Mutating an antibody Fv against a bacterial MazG domain

The target was the putative catalytic core of a bacterial MazG NTP pyrophosphohydrolase: MKRQVEMEELMLRAHREFLENLEKSLNLLAQDIEEAGTMAHICTAEWCLATESVLDELAKLIFAISEPRWLAKEDSKKISELRHRIHDLYARYKAVNK

The starting binder was an antibody Fv: VH: EVQLVESGGGLVQPGGSLRLSCAASGFTFSSYLMHWVRQSPGKGLEWVARIRTDPSDIRYADSVKGRFTISADTSKNTAYLQMNSLRAEDTAIYYCSRSPPGIIELLKYWGQGTLVTVSS VL: DIQMTQSPILLSASVGDRVTITCRASQDVKFFLAWYQQRTNGSPRLLIYSTIMLDSGVPSRFSGSRSGTDFTLTISSLQPEDEADYYCQQYFSDTATFGAGTKVEIK

Computed backbone of the complex, before any changes:
């Protein structure tokens, strides 16, 4: 029992670090998309393809997150927040790419 | 409480015209995407048009472009679909729908629909 | 236009069964995929948006998933009130398109 609790605590810490890194990546991407929105001519084919590729990879990671039973409600809420953010970033990207 | 009520459906001959209305309540119209969606046995559910007035956003399905005009009167909280040069394949139940806030083009709220029949 | 191919057309199941409906997009629609329920003589009701996100008030027995361009709606334990038509819809492109629908019947 004590070793099982210790293993769950280590996995929870790793899971939270993973979520923090995903959030940082979303923040950087959001900044890039916002800056592009202020420039009328920024969406070159090369920039759009690269940006969409990063969106796609982040989305795959964020939507594949499993929620094991040892997650707290706050961790599940964070996952939901990240999923809303990636959906919003795609929508903002679409607006820039028009 | 968000409510959408369609009206103006009826029987019309091919080549005729009808104007549909969508009366909205429970929200202020101007910053939301409003949609018309139709449902027929032959084609199922088909998105027809959308409008938002602030900032302006109007879009049509290719099947109705040039024949249908979507508009809104924000003072009456009402969207309209002017349907001209009607064809038999336009026969359907017409729903209005509202997207959630923001730029997401999702069909969250639906009215009860109004029937349009185009027949000789 | 992006075509949405939905299967099965008709599904008959018992109360308590796990029900799965699939929808395939002809092109990549990312996560912009919604599921709607329509009961007899009713209007469509949004169940799921963004592939997996339950709309407010939707029971947790409903869930969505994605594998590439293949999307799945699952009802983990079918209830009598779930007898309805179900539609998928992509909203990635400017011209939203729907699947042809799946009728779910209680036997």
């Amino acid at each position: 029992m004590k070793r099982q609790v210790e293993m769950e605590e280590l996995m929870l810490r790793a899971h939270r670090e993973f979520l923090e890194n995903l959030e940082k990546s979303l923040n950087l991407l959001a900044q890039d998309i916002e800056e592009a929105g202020t420039m009328a001519h920024i969406c070159t084919a090369e920039w759009c393809l690269a940006t969409e590729s990063v969106l796609d990879e982040l989305a795959k990671l964020i939507f594949a997150i499993s929620e094991p039973r040892w997650l707290a409600k706050e961790d599940s809420k964070k996952i939901s927040e990240l999923r809303h953010r990636i959906h919003d970033l795609y929508a903002r990207y679409k607006a820039v790419n028009k | 409480e968000v409510q959408l009520v369609e009206s103006g459906g009826g029987l019309v001959q091919p080549g005729g015209s009808l104007r549909l209305s969508c009366a909205a309540s429970g929200f202020t119209f101007s910053s939301y995407l409003m949609h018309w969606v139709r449902q027929s046995p032959g084609k199922g559910l088909e998105w027809v048009a959308r409008i938002r007035t602030d900032p302006s956003d109007i879009r049509y399905a290719d099947s109705v472009k040039g024949r249908f005009t979507i508009s809104a009167d924000t003072s009456k909280n009402t969207a309209y679909l002017q349907m001209n040069s009607l064809r038999a394949e336009d026969t359907a139940i017409y729903y209005c729908s509202r997207s959630p806030p923001g730029i997401i083009e999702l069909l969250k709220y639906w009215g009860q629909g109004t029937l349009v029949t185009v027949s000789s | 236009d992006i075509q949405m191919t939905q299967s099965p057309i008709l599904l008959s199941a018992s109360v308590g069964d796990r029900v799965t409906i699939t929808c395939r997009a002809s092109q990549d629609v990312k996560f912009f995929l919604a599921w709607y329920q329509q009961r007899t003589n009713g209007s469509p009701r949004l169940l799921i948006y963004s592939t997996i996100m339950l709309d407010s008030g939707v029971p947790s027995r409903f869930s969505g998933s994605r594998s590439g361009t293949d999307f799945t709606l699952t009802i983990s334990s079918l209830q009598p009130e779930d007898e309805a038509d179900y539609y998928c819809q992509q909203y990635f492109s400017d011209t939203a398109t729907f699947g042809a629908g799946t009728k779910v019947e209680i036997k």

The site was almost entirely helical, with one stretch running from L49 to F63 and another from R83 to K98. It offered acidic groups (E52, D56), basic groups (R83, K94) and exposed rings (F63, H87, Y90). Binder residues are labelled VH or VL, and residues without a label belong to the target. Numbering is sequential along each chain, not an antibody scheme.

All structures and binding effects described here came from computation, not from measurement. Each step mutated the best design so far, called the template, and was compared with it.

Step 1. VL S50L and VL M53E were made together in CDR-L2, where the serine had rested against H87 and the methionine against R83. Introducing the pair lowered the predicted affinity, and it was dropped. The variant could not be placed reliably on the target. Leucine might have crowded H87, or glutamate might have been a poor substitute for a nonpolar contact, but the two effects could not be separated.

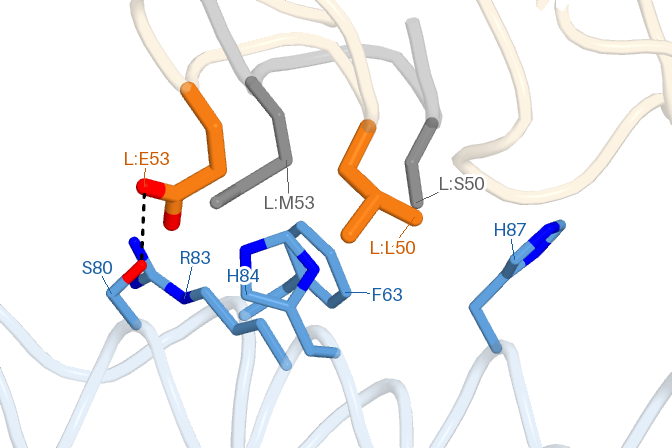
VL S50L and VL M53E are shown near F63, R83, H84 and H87, with old side chains in gray, new ones in orange and target residues in blue. Each close-up shows one of several predicted models, with close polar atoms joined by dashes; the text goes by what most predictions agree on, which may be fewer bonds.

Step 2. VL S50T alone added a methyl group to the serine that lay against H87. The computed verdict was detrimental, so serine stayed. No dependable bound structure emerged, leaving no contacts to explain why so small a change had hurt this template.

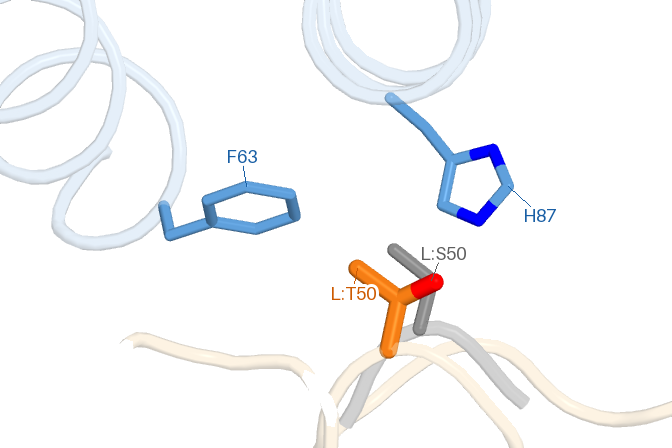
VL S50T is shown with target F63 and H87.

Step 3. VL F31L replaced a CDR-L1 ring that had packed against A59 and F63. With leucine in place, predicted binding was weaker than for the template, which was retained. The variant's position on the target was uncertain. Leucine is hydrophobic but shorter and not flat, so it probably covered this patch less well.

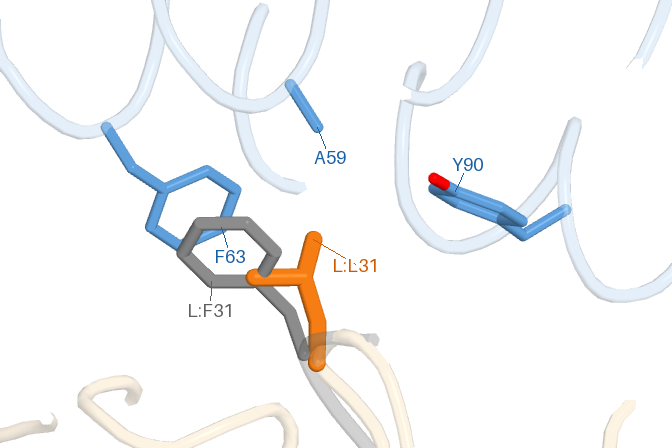
VL F31L is shown with target A59, F63 and Y90.

Step 4. VL F32Y in CDR-L1 was combined with VL F92R in CDR-L3. VL F32 had touched H87 and Y90, while VL F92 had packed against K94 and hydrogen-bonded to it through the backbone. Introducing both mutations raised the predicted affinity, and this variant became the template. VL Y32 hydrogen-bonded to E52 and lay against Y90 and K94, while VL R92 formed a salt bridge with E52 and kept the backbone bond.

The Fv also shifted on the target. VL F31 gained K60 and Y90, and VL Y49 settled against H87 as VH I104 left it. VL K30 lost its salt bridge to E52 and its contact with Y90. The new polar partners for E52 plausibly helped, although neither mutation could be credited alone.

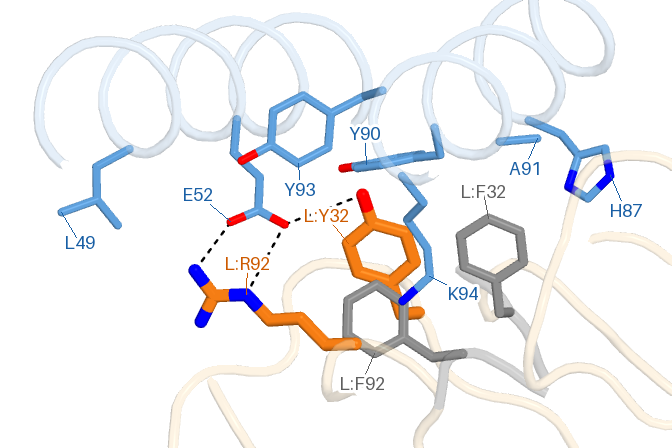
VL F32Y and VL F92R are shown with target E52, H87, Y90 and K94.

Step 5. VL F31M replaced the ring that now spanned A59, K60, F63 and Y90. The mutation was predicted to be strongly detrimental and was discarded. The model found no convincing arrangement for the complex. Like leucine in step 3, methionine was nonpolar but lacked a ring, suggesting that this patch needed a broad, rigid surface.

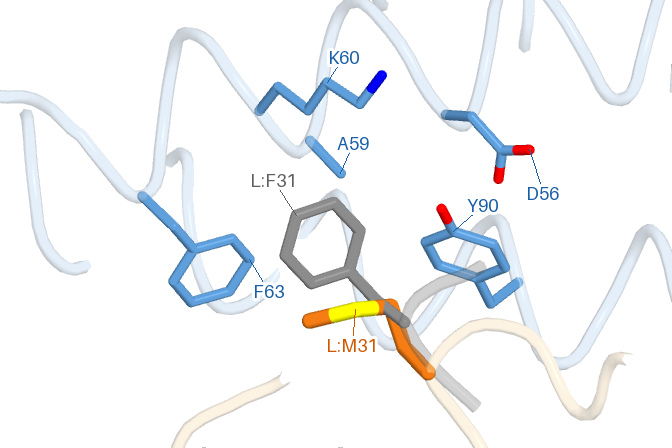
VL F31M is shown with target A59, K60, F63 and Y90.

Step 6. VL Y32R was paired with VL S50E. The tyrosine had bonded to E52 and packed against Y90 and K94, and the serine had been hydrogen-bonding to H87. With both in place, predicted binding was far weaker, and neither was kept. No trustworthy complex was obtained. Arginine could have been repelled by K94, and glutamate could have been too long beside H87, so either might have been responsible.

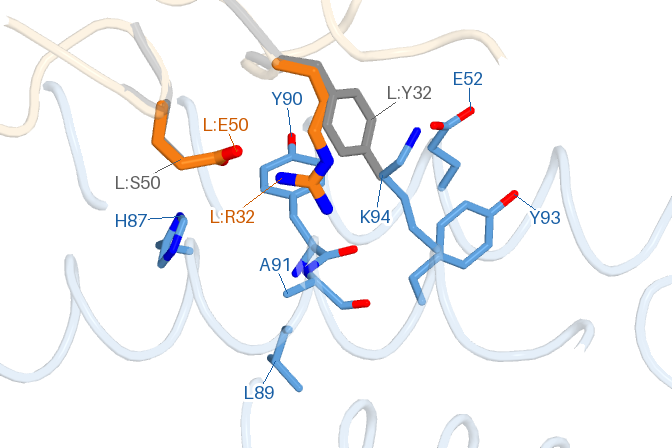
VL Y32R and VL S50E, laid onto the template's pose, are shown with target E52, H87, Y90 and K94.

Step 7. VL F31L and VL S50N together altered the ring on the A59, K60, F63 and Y90 patch and the hydroxyl bonded to H87. Introducing them lowered the predicted affinity, so the template stood. The binding geometry was unresolved. The loss agreed with the earlier removals of the VL F31 ring, though asparagine could also have contributed.

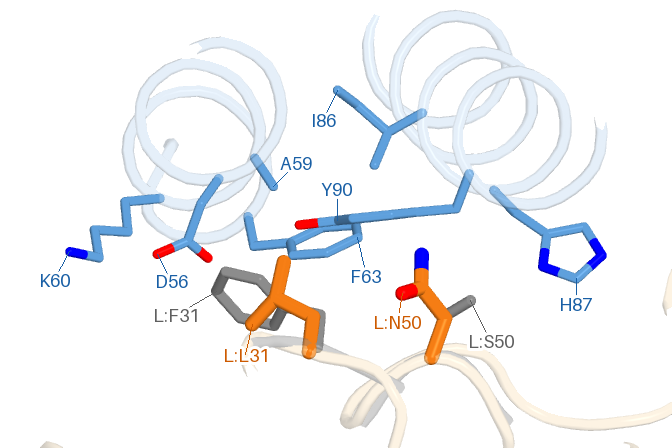
VL F31L and VL S50N, laid onto the template's pose, are shown with target A59, K60, F63, H87 and Y90.

Step 8. VL R92Y replaced the arginine that had formed a salt bridge with E52 and a backbone bond with K94. The computed verdict was strongly detrimental, and arginine stayed. The variant had no well-defined placement. Tyrosine could in principle keep a backbone bond but could not supply a positive charge, which pointed to the salt bridge as an important part of the step 4 gain.

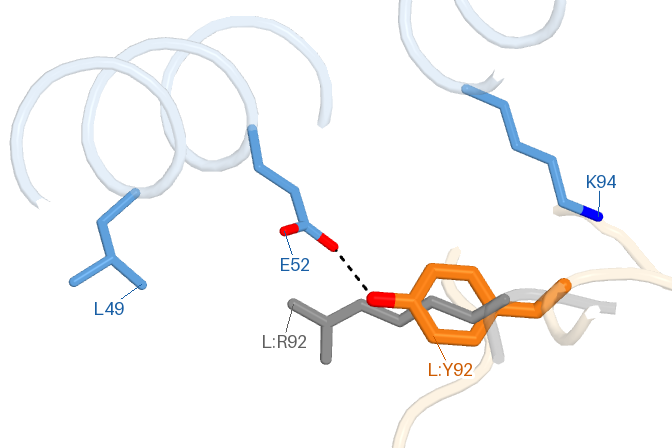
VL R92Y is shown with target L49, E52 and K94.

Step 9. VL S50N alone exchanged the hydroxyl bonded to H87 for an amide. With asparagine in place, predicted binding was far weaker, and the mutation was rejected. Again the complex was poorly determined. An amide can form hydrogen bonds, but its extra reach and different geometry probably fitted badly here. No contacts explained why the loss exceeded that of step 7, which had included the same mutation.

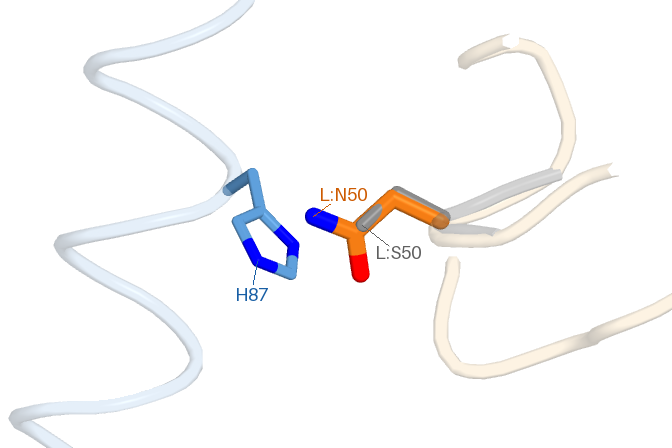
VL S50N, laid onto the template's pose, is shown with target H87.

Step 10. VH R52Y changed a CDR-H2 residue that had made no consistent contact with the target. Introducing it lowered the predicted affinity, and it was not carried forward. The model gave no reliable complex, and the contacts offered no explanation. An indirect effect on the neighbouring loops was possible.

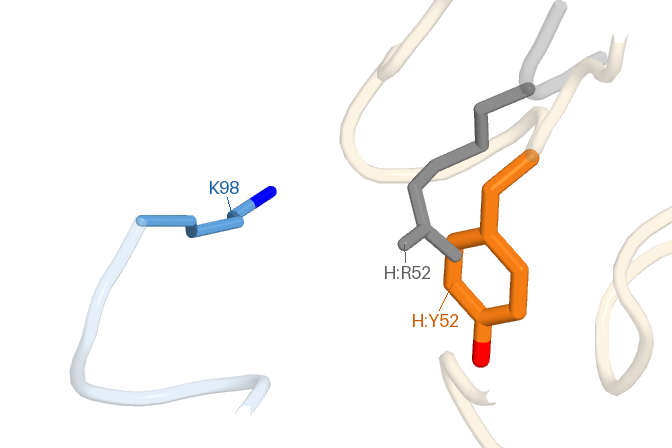
VH R52Y is shown with target K98.

Step 11. VL S50T was tried on the step 4 template, in which the serine hydrogen-bonded to H87. The computed verdict was beneficial, and the variant became the template. Threonine kept that bond and packed against both F63 and H87. The same mutation had hurt in step 2, so the shift in step 4 had presumably made room for the methyl group. A substitution's effect could thus depend on the rest of the interface.

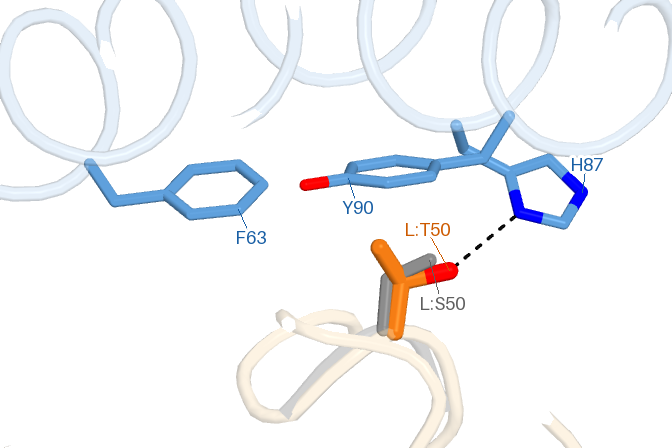
VL S50T is shown with target F63, H87 and Y90.

Step 12. VL R92M and VL S93K were combined in CDR-L3. The arginine had engaged E52 and K94, whereas the serine had only grazed K94. With both in place, predicted binding was weaker, and the pair was dropped. VL M92 kept the backbone bond to K94 but lost the salt bridge, VL K93 remained peripheral, and VL Y32 gained a bond to the Y90 backbone. As in step 8, the missing salt bridge was the likely cause, and a positive charge one position along did not replace it.

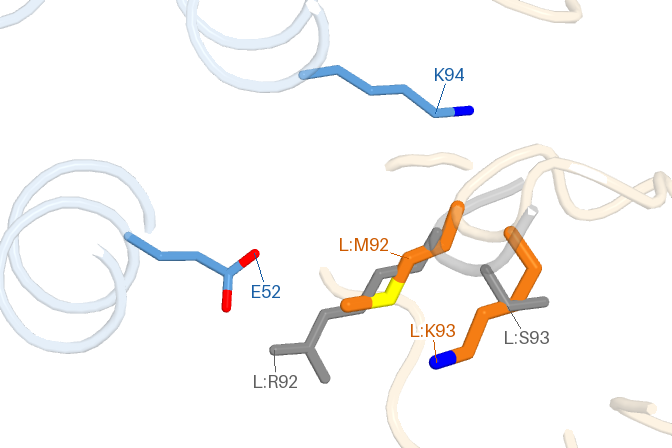
VL R92M and VL S93K are shown with target E52 and K94.

Step 13. VH I103S shortened a CDR-H3 side chain that had packed against A95 and K98. Introducing it left the predicted affinity about the same, so the template was unchanged. Serine still touched A95, VH I104 gained contact with K94, and VL Y32 bonded to the Y90 backbone. Either the lost packing mattered little or these adjustments offset it.

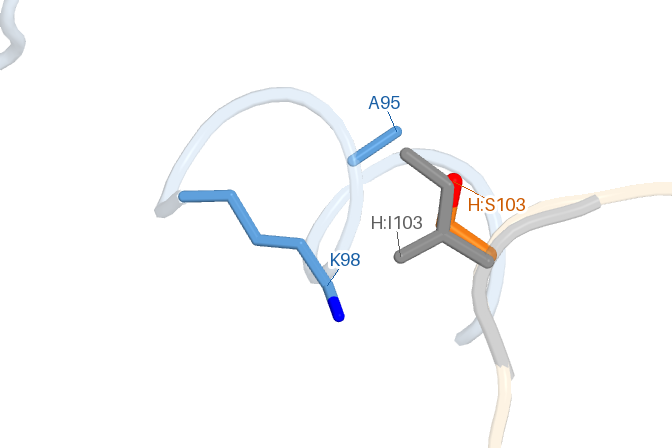
VH I103S is shown with target A95 and K98.

Step 14. VL M53L changed the CDR-L2 methionine lying against R83 and H84. The mutation was predicted to be beneficial and joined the template. Leucine touched the same residues, and the hydrogen bond from VL Y32 to E52, evidently not a steady one, reappeared. The contacts did not clearly explain the gain, though a less flexible side chain might have offered similar packing at a lower entropic cost.

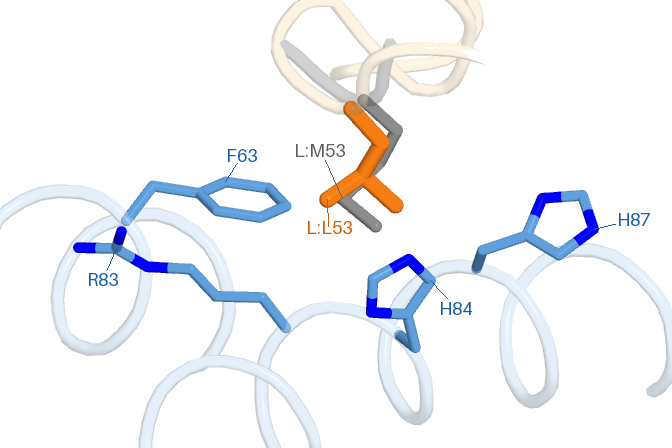
VL M53L is shown with target F63, R83, H84 and H87.

Step 15. VH I103S was repeated on this template, where the isoleucine rested only against K98. With serine in place, predicted binding was about the same, and isoleucine was retained. Serine merely brushed K94 and A95. Together with step 13, this suggested that side-chain bulk contributed little at this edge of the site.

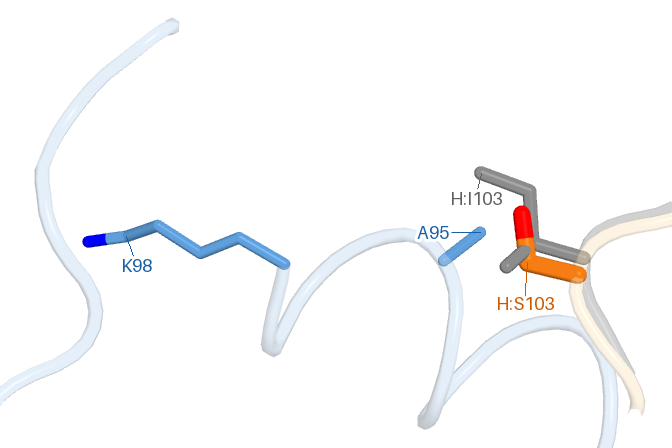
The repeated VH I103S mutation is shown with target A95 and K98.

Step 16. VH E105D in CDR-H3 was paired with VL Y32D. The glutamate had formed salt bridges with K94 and K98, and the tyrosine had bonded to E52 while packing against Y90 and K94. Introducing the aspartates sharply lowered the predicted affinity, and both were discarded. No credible bound structure resulted. VH D105 might have fallen short of the lysines, while VL D32 would have removed packing and put a negative charge near E52. Their separate contributions were unknown.

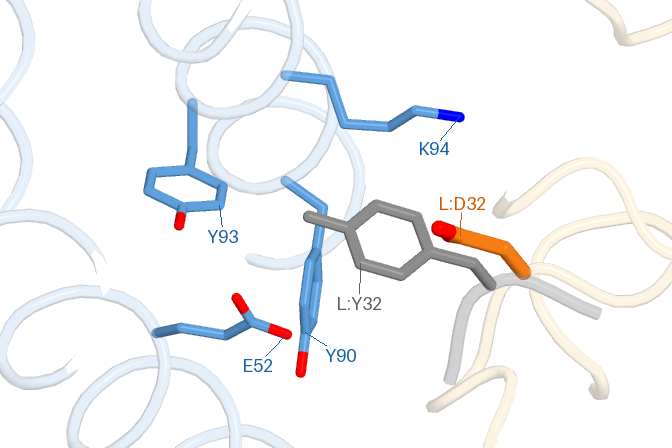
VL Y32D, one of the two mutations, is shown with target E52, Y90 and K94.

Step 17. VL Y32M replaced the same tyrosine, with its bond to E52 and its packing against Y90 and K94. The computed verdict was beneficial, and the mutation was kept. Methionine gave up the hydrogen bond but preserved the packing, and the VL F31 backbone gained a bond to Y90. The position therefore seemed to need a well-fitted, uncharged side chain more than a ring or hydroxyl, consistent with the losses in steps 6 and 16.

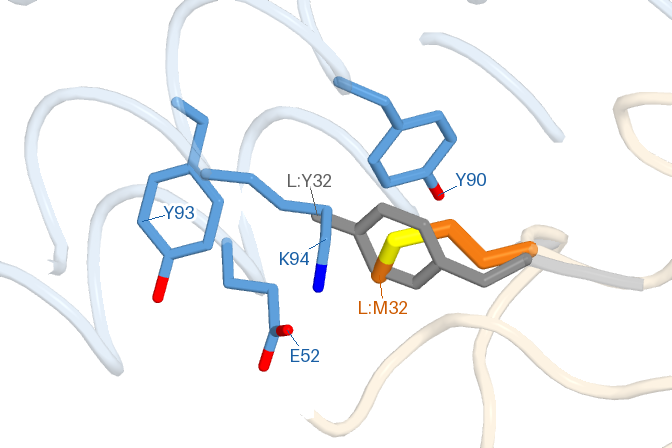
VL Y32M is shown with target E52, Y90 and K94.

The best design was that of step 17, carrying VL F32M, VL S50T, VL M53L and VL F92R relative to the start: VH: EVQLVESGGGLVQPGGSLRLSCAASGFTFSSYLMHWVRQSPGKGLEWVARIRTDPSDIRYADSVKGRFTISADTSKNTAYLQMNSLRAEDTAIYYCSRSPPGIIELLKYWGQGTLVTVSS VL: DIQMTQSPILLSASVGDRVTITCRASQDVKFMLAWYQQRTNGSPRLLIYTTILLDSGVPSRFSGSRSGTDFTLTISSLQPEDEADYYCQQYRSDTATFGAGTKVEIK

Its interface was modelled with confidence, and its predicted binding was far stronger than that of the starting Fv.

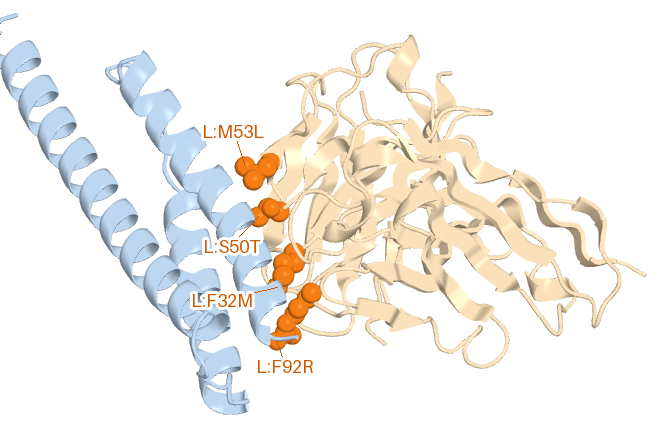
The final complex is shown with the target in pale blue, the binder in pale orange and the side chains that differ from the start as orange spheres.

For this target, the predictions favored close packing around F63, H87 and Y90, flanked by complementary charges. VL 31 needed its aromatic ring across A59, K60, F63 and Y90, while VL 32 did best with methionine against Y90 and K94. VL 50 preferred a small hydroxyl-bearing residue beside H87, with threonine favored only after the interface had shifted. VL 53 suited leucine against R83 and H84, and VL 92 favored arginine paired with E52. The final model also paired VH E105 with K94 and VL R66 with D56, although neither was tested alone. VH 103 tolerated a smaller side chain.

The predictions argued against replacing the VL F31 ring with an aliphatic chain, removing the charge of VL R92, putting asparagine at VL 50 or putting tyrosine at VH 52. Charged residues at VL 32, and leucine or glutamate at VL 50, also looked best avoided, though that evidence came only from paired mutations.